# Fitting a nanobody to PheA

A protein surface that mixes hydrophobic side chains, charges and exposed backbone poses a chemical problem: a binder must cover the greasy parts while compensating polar groups for the water they lose. Here that surface belongs to the bifunctional chorismate mutase/prephenate dehydratase (PheA) of Buchnera aphidicola subsp. Baizongia pistaciae, and the binder is a 121-residue nanobody. All structures and binding effects come from computation, not from measurement.

Target sequence: MTLKNALLAFRNAINILDKNLINLLAKRKQLSLNIAHTKVKNNYPVRDIEREQMLLKNLTILGEKHFLNKKYIESLFSIILEDSVLTQKKWIKKYNLNKYKLEKISFLGSFGSYSHLAAQKYAKKHSKILTDKIYKNFSDVITSVEQQQSTYAILPIENQSSGLIIEVYKLLQKTPLFIIGNIYIHANHCLLAKKYTPILKIQKIYSHIQPFKQCSKFISLFPNWKLSNTTSTSEAIQHVAKENDNTIAALGNESYGELNKLEVIAKNISNKRNNITQFIILAQKKTYITNKKTHLKTIILISKKNENCEKIIRNILHKNKITLLKLKYYVTSKVLLEKIFFIEIENIYCIKHILKQFTIEIKCIKILGCF

Starting nanobody: QVQLVESGGGVVQPGRSLRLSCAASGFTFDYHSMGWYRQAPGKQRELVASIRGQGDYTNYAFSVKGRFTISRDNSKNTMYLQMNSLKPEDTAVYYCARGYHWGDEVWFGVWGQGTQVTVSS

Predicted complex (target, then binder):
Amino acid sequence: MTLKNALLAFRNAINILDKNLINLLAKRKQLSLNIAHTKVKNNYPVRDIEREQMLLKNLTILGEKHFLNKKYIESLFSIILEDSVLTQKKWIKKYNLNKYKLEKISFLGSFGSYSHLAAQKYAKKHSKILTDKIYKNFSDVITSVEQQQSTYAILPIENQSSGLIIEVYKLLQKTPLFIIGNIYIHANHCLLAKKYTPILKIQKIYSHIQPFKQCSKFISLFPNWKLSNTTSTSEAIQHVAKENDNTIAALGNESYGELNKLEVIAKNISNKRNNITQFIILAQKKTYITNKKTHLKTIILISKKNENCEKIIRNILHKNKITLLKLKYYVTSKVLLEKIFFIEIENIYCIKHILKQFTIEIKCIKILGCF
Amino acid sequence: QVQLVESGGGVVQPGRSLRLSCAASGFTFDYHSMGWYRQAPGKQRELVASIRGQGDYTNYAFSVKGRFTISRDNSKNTMYLQMNSLKPEDTAVYYCARGYHWGDEVWFGVWGQGTQVTVSS
């Protein structure tokens, strides 16, 4: 009974350790993909025998310090290294097959920003390899696709904490580009510092004013911290990365921190966990040729001067038994009660008839996309 | 050509008020978020306040909340900063900036020349 209970406890402890080992191997495999990207950019070969031999030597020395057999460590990491080489070879082969003409995706932001993460998520979802093009304003992002300098644009349209991004909606009214999809990004702040920075040694935190508000509960746990505002979270991260100072940290996103070689000291420190930003993908209409029969929707812009427009929209949809999936608007004039509506409807076979009926009753109508 | 021109800076006594203005030209004003930044001698430039294109969302630094008010008049292509209860630590060059702000994303890339604000007795 007591021996049986001790054995069960040890088996449970081993199960926990095995889960952690699998997580670490998965993270190592993801880094192998990042290495493949770097090797392609610099025309390096995938297999680096000297590097692999040095790594195995160092790992056996480290393993012996922890009482692990040299041959055991060599065998284990030889398997891991061969998987890494295969992973990189498969990725590079796929990259070369798609290299015929690299498609580009344009966005406002920086490498490691949430827009960059949205672009990466879109590329992964559609098995694409895209070249990032970063612009300083949304107008240039859209123009880059209109002029065929890029294939895709990705732009935010709504953030859970700050609402509709009206600046983007105004540009959607004027562009001939087509919405071909969307991506949702969950923003979570991290505490980021130089390698080997103990949290208790931190004295000063850099960030933009918004992350300080969103992480106020976490920050309150450290009442001696001095808070310093920066122009952006990107600037805060760059400042901490540049300074040789183990008493400072930044609040910002994990990916930009890692790009700047900072360590994550704490994760998921926002007061609320669900700060979601919705991004849309724009492309020229000729780029959008897909068969999307199930769960398809149409996004329609309606420019209107008064409140009767919503009632007219609902009446037309009801008469034709069309499901209204979403209705959004913003006010262009509070004095004149002018609104611009964005609606999502279920896509149906009689869409041309419905569009004619909308045009007759509501003169300013535009199809933004179907996906 | 894009231009941002600040005005309204000067020397004032502690506890007094100033109103900064930023006149914008060369772009569609209400398509952008606007912000006020400041830089004290020997310090990094910091965001003081920001306002989205429709004025529907504003944000303030902790050090100025309750004392400063950002606003915009899209018919005049002008942004304002009303600075009340000024303190010596508010002494800085104040810059008008154009860009975008949503959630915790701040992307300001076009700057004015700045206007000096000095708070001293």

Numbering runs sequentially along each chain and follows no antibody scheme. Each mutant is compared with its parent, the best design so far.

## CDR3 and CDR2 at the target surface

Does W102I render the binder less effective, given that Trp102 in CDR3 rests against the target's Leu108, Phe138, Pro156 and Ile165?

Yes, predicted binding is far worse, and the parent stays. The mutant has no reliable docked position. Isoleucine is hydrophobic too, but probably cannot fill the space of a broad aromatic ring.

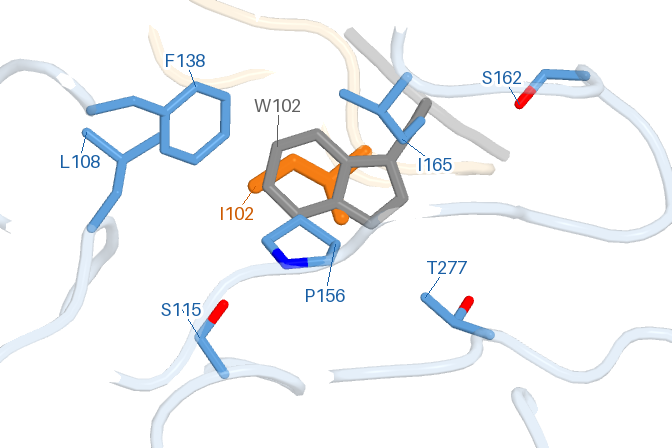
W102I beside the target's Leu108, Phe138, Pro156 and Ile165, with the old side chain gray, the new one orange and target residues blue. In every panel, a dashed line is a polar contact in that particular model; some don't hold up in repeat predictions, and the text doesn't count them.

Arg52 in CDR2 hydrogen-bonds to the target backbone at Ser162 and Leu164. Would you expect R52Q to push affinity up or down?

Neither direction, the prediction suggests, so the parent is kept. Gln52 only grazes that stretch, while the binder's Trp102 gains contact with the target's Asn159. The arginine's hydrogen bonds appear dispensable here.

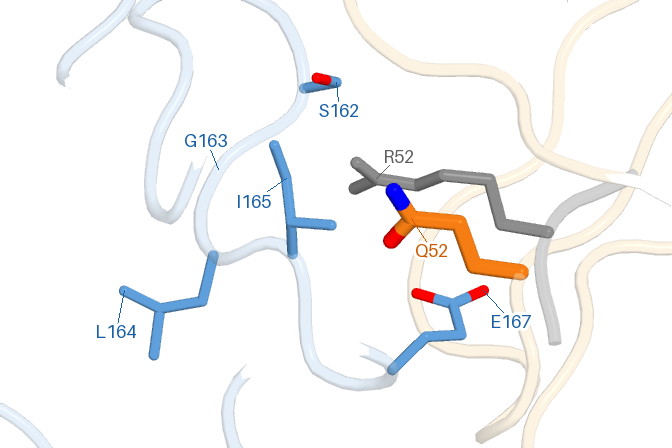
R52Q with the target's Ser162, Leu164 and Glu167.

Gln54 in CDR2 lies against the target's Ile166 and Lys170. Does Q54E improve binding?

Yes, predicted binding improves, and this mutant becomes the parent. Glu54 keeps both contacts and adds a salt bridge to Lys170. Gaining a complementary charge with little change of shape plausibly explains its edge over glutamine.

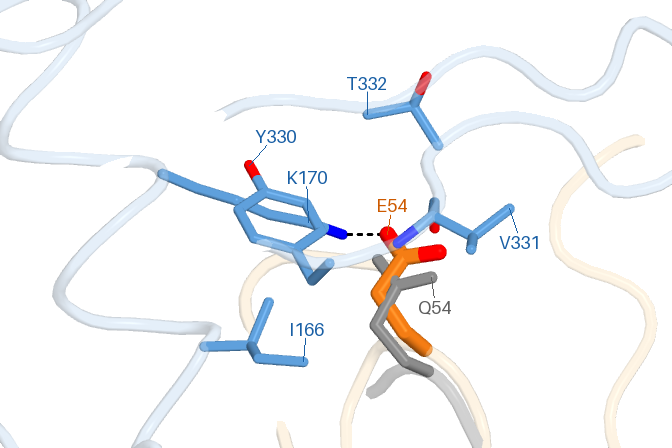
Q54E near the target's Ile166, Lys170 and Thr332.

## The loops around the target's Ser162 and Glu167

The binder's Arg52 bonds to the target backbone at Ser162 and Leu164, and Gly103 in CDR3 bonds to Ser162 through its own backbone. How do R52L and G103Y together affect affinity?

Computed affinity decreases sharply, and both are set aside. No dependable pose emerges. Since position 52 tolerates glutamine, crowding by Tyr103 is a reasonable suspect, though the leucine may also contribute.

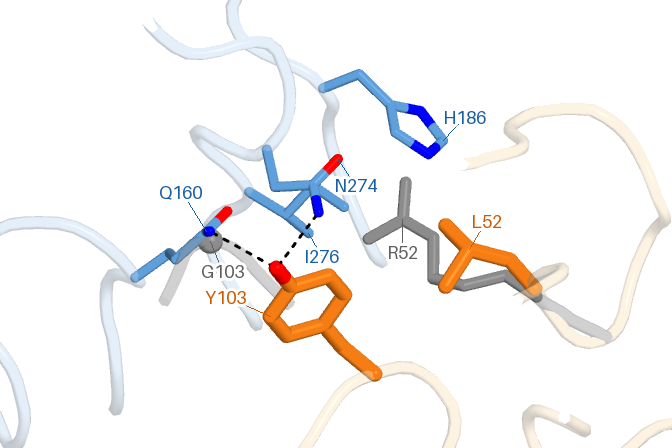
R52L and G103Y, with the parent overlaid on the mutant's pose, near the target's Gln160, His186, Asn274 and Ile276.

His32 in CDR1 only brushes the target's Asn137 and Glu167. What happens to predicted affinity when H32W accompanies G103Y, which again replaces the glycine bonded to the target's Ser162?

It falls steeply, with no trustworthy pose, and the parent stands. G103Y is common to both double mutants, suggesting that the loop needs glycine's small size or flexibility, but it is never tested alone.

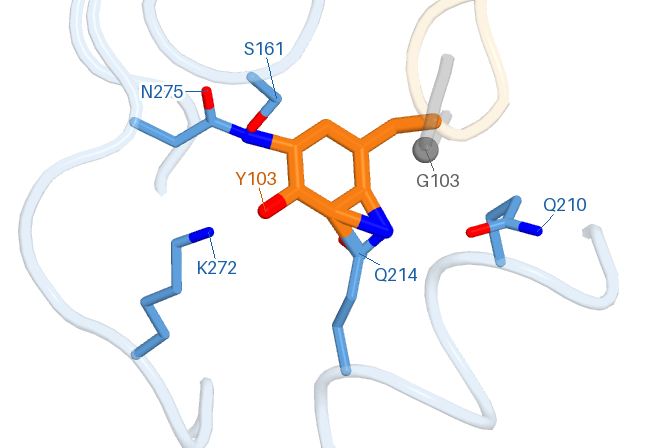
G103Y, with the parent overlaid on the mutant's pose, near the target's Ser161, Gln210 and Asn275.

The binder's His32 skims the target's Asn137 and Glu167, its Gly53 backbone bonds to Glu167, and its Val106 in CDR3 meets the target's His208. Do H32Y, G53S and V106Y make it less effective?

No, it is predicted to be more effective, and all three carry forward. Tyr32 settles against Asn137, and Tyr106 against the target's Gln210. Ser53 keeps the backbone bond, presses on Glu167 and hydrogen-bonds to the target's Lys170. The binder's Tyr31 loses contact with the target's Lys174. A closer overall fit may explain the gain, but no single substitution can claim it.

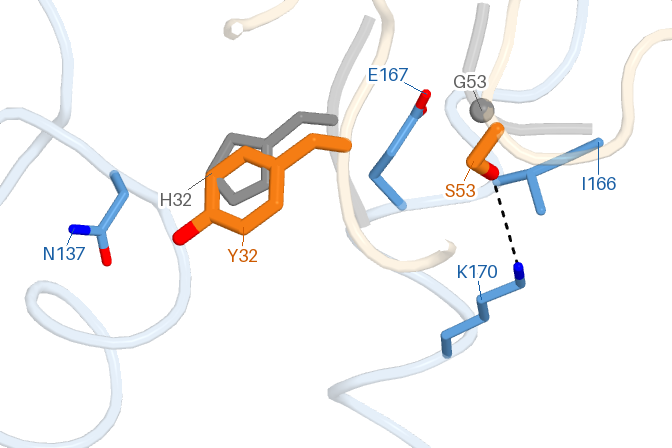
G53S and H32Y with the target's Asn137, Glu167 and Lys170.

## The aromatic contacts

Asn59 in CDR2 has no stable partner in this parent, while the binder's Trp102 touches the target's Phe138, Pro156, Asn159 and Ile165. Do you think N59D with W102L moves affinity up or down?

Far down, as modelled, so the pair is dropped. Asp59 bonds to the target's Gln210 and Lys213, but Leu102 reaches only the target's Leu108 and Phe138. The binder also loses its backbone bonds from Ser53 and Gly103. As with isoleucine, the missing ring is the likely cause.

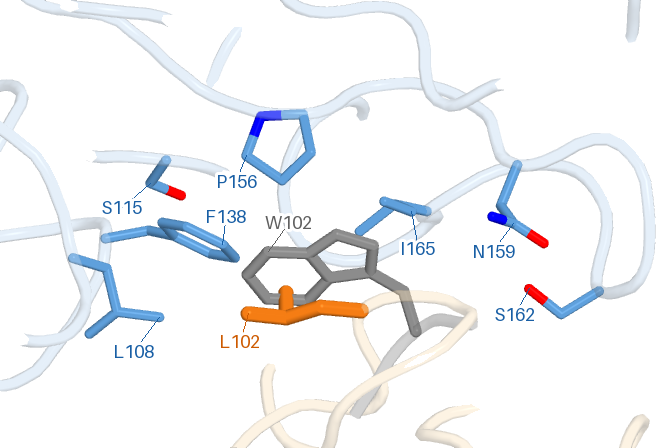
W102L among the target's Leu108, Phe138, Pro156 and Ile165.

Tyr100 in CDR3 nestles among the target's Leu108, Asn137, Phe138 and Glu167, bonding to the Phe138 backbone. The binder's Ser53 engages the target's Glu167 and Lys170, and its Tyr106 touches the target's Gln210. Does combining S53G, Y100W and Y106V improve binding?

No, predicted binding becomes much worse, and the parent remains. Without a credible pose, contacts cannot separate the effect of the larger ring from that of the two reversions.

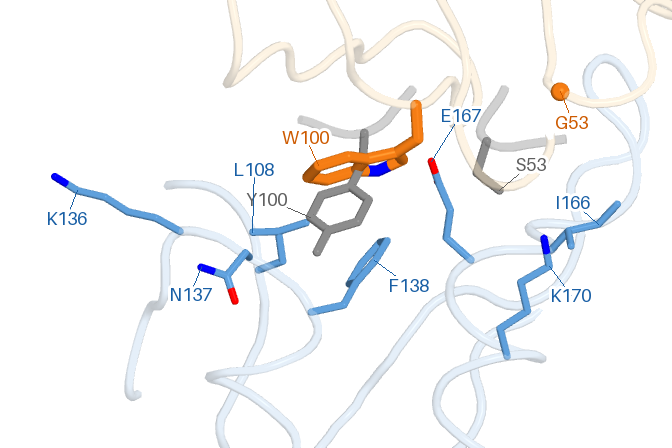
Y100W and S53G near the target's Leu108, Phe138, Glu167 and Lys170.

The binder's Tyr32, Ser53 and Tyr106 lean on the target's Asn137, Glu167 and Gln210, respectively. How would you evaluate Y32K, S53G and Y106V together?

Predicted affinity decreases greatly, no convincing pose forms, and the mutant is discarded. The two reversions recur here and may be responsible. Yet the starting design docks with Gly53 and Val106, so their effect probably depends on other residues, such as binder position 32.

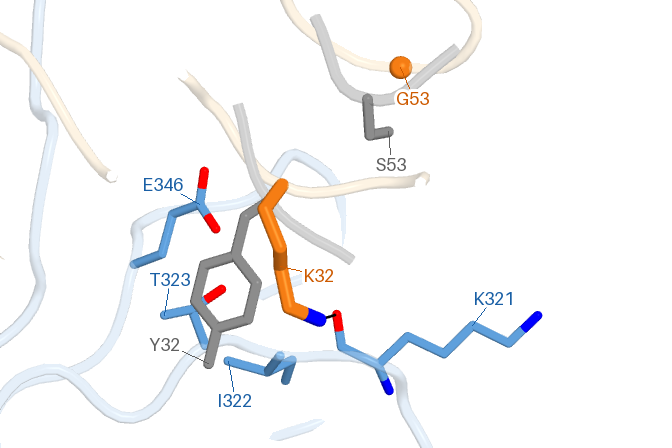
Y32K and S53G, with the parent overlaid on the mutant's pose, near the target's Lys321, Ile322, Thr323 and Glu346.

Trp107 in CDR3 covers the target's Leu108, Gly109, Ser110 and Ser113. How does predicted affinity change with W107E?

It falls a long way, and the parent keeps its tryptophan. The mutant cannot be placed with confidence. A flat ring probably suits this patch of mostly small residues, whereas glutamate covers less and finds no positive charge among them.

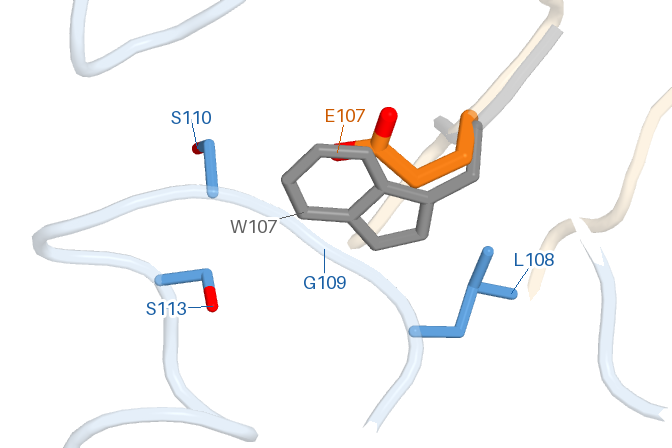
W107E against the target's Leu108, Gly109, Ser110 and Ser113.

## Polar partners and the patch around the target's Phe138

Neither Asn59 in CDR2 nor Gly109 in CDR3 holds a lasting target contact. Do N59D and G109S leave the binder less effective?

No, modelled binding is stronger, and this mutant is the new parent. Asp59 hydrogen-bonds to the target's Gln210 and forms a salt bridge with its Lys213. The binder's Ser109 and Asp56 now touch the target's Lys136 and Ile166, respectively. Charge pairing may help, though either substitution could supply the gain. The result also points toward W102L as the trouble in the earlier N59D mutant.

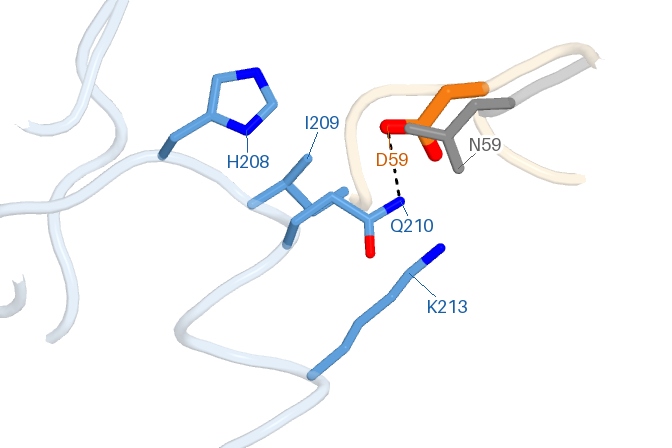
N59D beside the target's His208, Gln210 and Lys213.

The binder's Glu54 contacts the target's Ile166, Lys170 and Thr332, with a salt bridge to the lysine. In your view, does E54N raise or lower affinity?

Neither, by the computation, and Glu54 stays. Asn54 instead bonds to the target backbone at Val331, and the binder's Tyr31, Arg45 and Glu46 gain contacts. These may offset the lost salt bridge, which appears not to be essential.

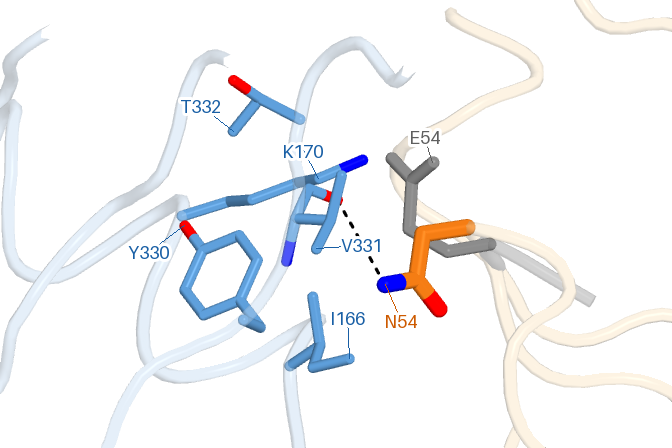
E54N with the target's Ile166, Lys170, Val331 and Thr332.

The binder's Glu54 pairs with the target's Lys170, and its Trp102 sits against the target's Phe138, Pro156, Asn159 and Ile165. Does E54M with W102Y improve binding?

No, the predicted effect is roughly neutral, and the parent is retained. Met54 preserves the packing without the charge. Tyr102 touches the target's Phe138, Pro156, Ile165 and Thr277 and hydrogen-bonds to its Ser115. Another aromatic ring seems to serve where branched side chains do not, although the two substitutions could mask each other.

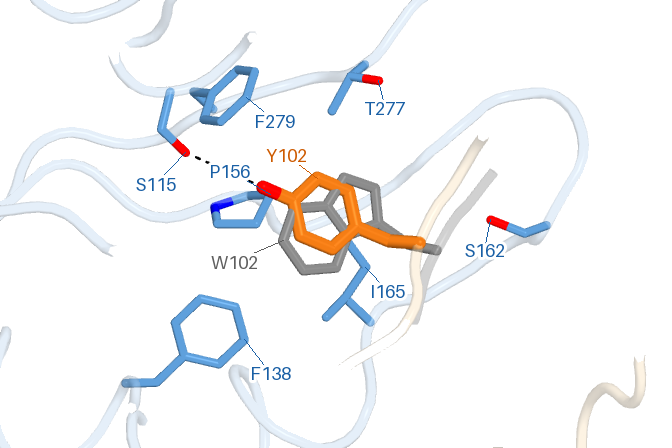
W102Y among the target's Ser115, Phe138, Pro156, Ile165 and Thr277.

What does Y100W alone do to affinity, given that the binder's Tyr100 contacts the target's Leu108, Asn137, Phe138 and Glu167 and bonds to the Phe138 backbone?

It has no discernible effect on predicted affinity, so Tyr100 stays. Trp100 keeps those neighbors but loses the hydrogen bond, while the binder's Tyr31, Tyr32 and Gln44 gain bonds elsewhere. Ring packing probably matters more than the hydroxyl, and Y100W by itself is unlikely to explain the earlier triple mutant's decline.

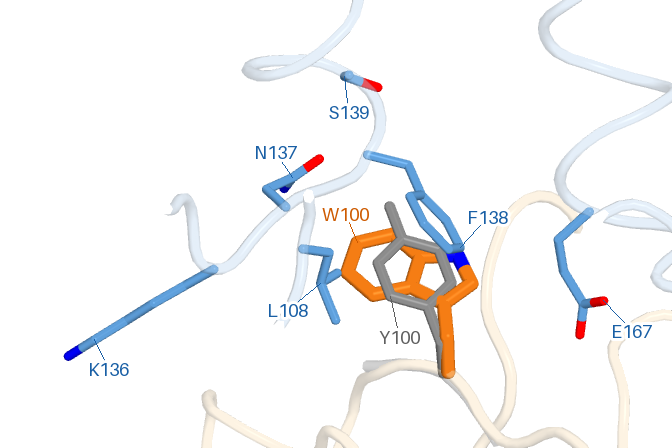
Y100W beside the target's Leu108, Asn137, Phe138 and Glu167.

## The whole interface

The best design is the N59D and G109S mutant, which also inherits Q54E, H32Y, G53S and V106Y. It is predicted to bind far better than the start, with a confidently modelled interface.

Its sequence: QVQLVESGGGVVQPGRSLRLSCAASGFTFDYYSMGWYRQAPGKQRELVASIRSEGDYTDYAFSVKGRFTISRDNSKNTMYLQMNSLKPEDTAVYYCARGYHWGDEYWFSVWGQGTQVTVSS

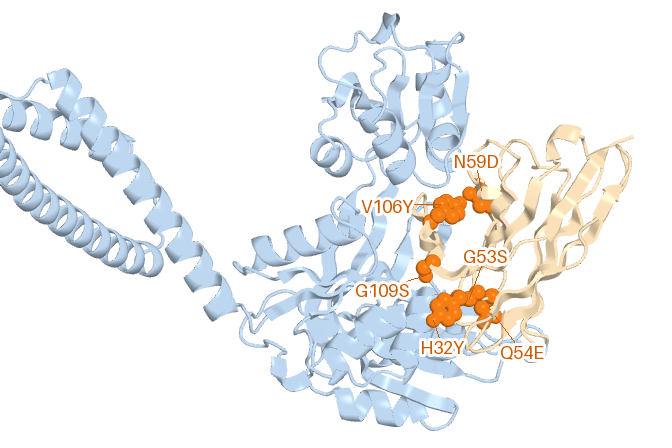
The final complex, with the target pale blue, the binder pale orange and side chains that differ from the start as orange spheres.

The predictions favor an aromatic CDR3. Position 100 accepts tyrosine or tryptophan beside the target's Phe138. Position 102 suits tryptophan, or apparently tyrosine, against the target's Pro156 and Ile165, and position 107 favors tryptophan over the target's Leu108 to Ser113 stretch.

Around these rings, the predictions favor acidic binder residues facing target lysines: Glu54 at Lys170 and, together with the binder's Ser109, Asp59 at Lys213. The binder's Tyr32, Ser53 and Tyr106 are favored as a group, while its positions 52 and 54 allow some variation.

The changes to avoid, by these predictions, are branched aliphatic side chains at binder position 102, glutamate at 107 and, less certainly, bulk in place of Gly103 or the joint reversion of positions 53 and 106.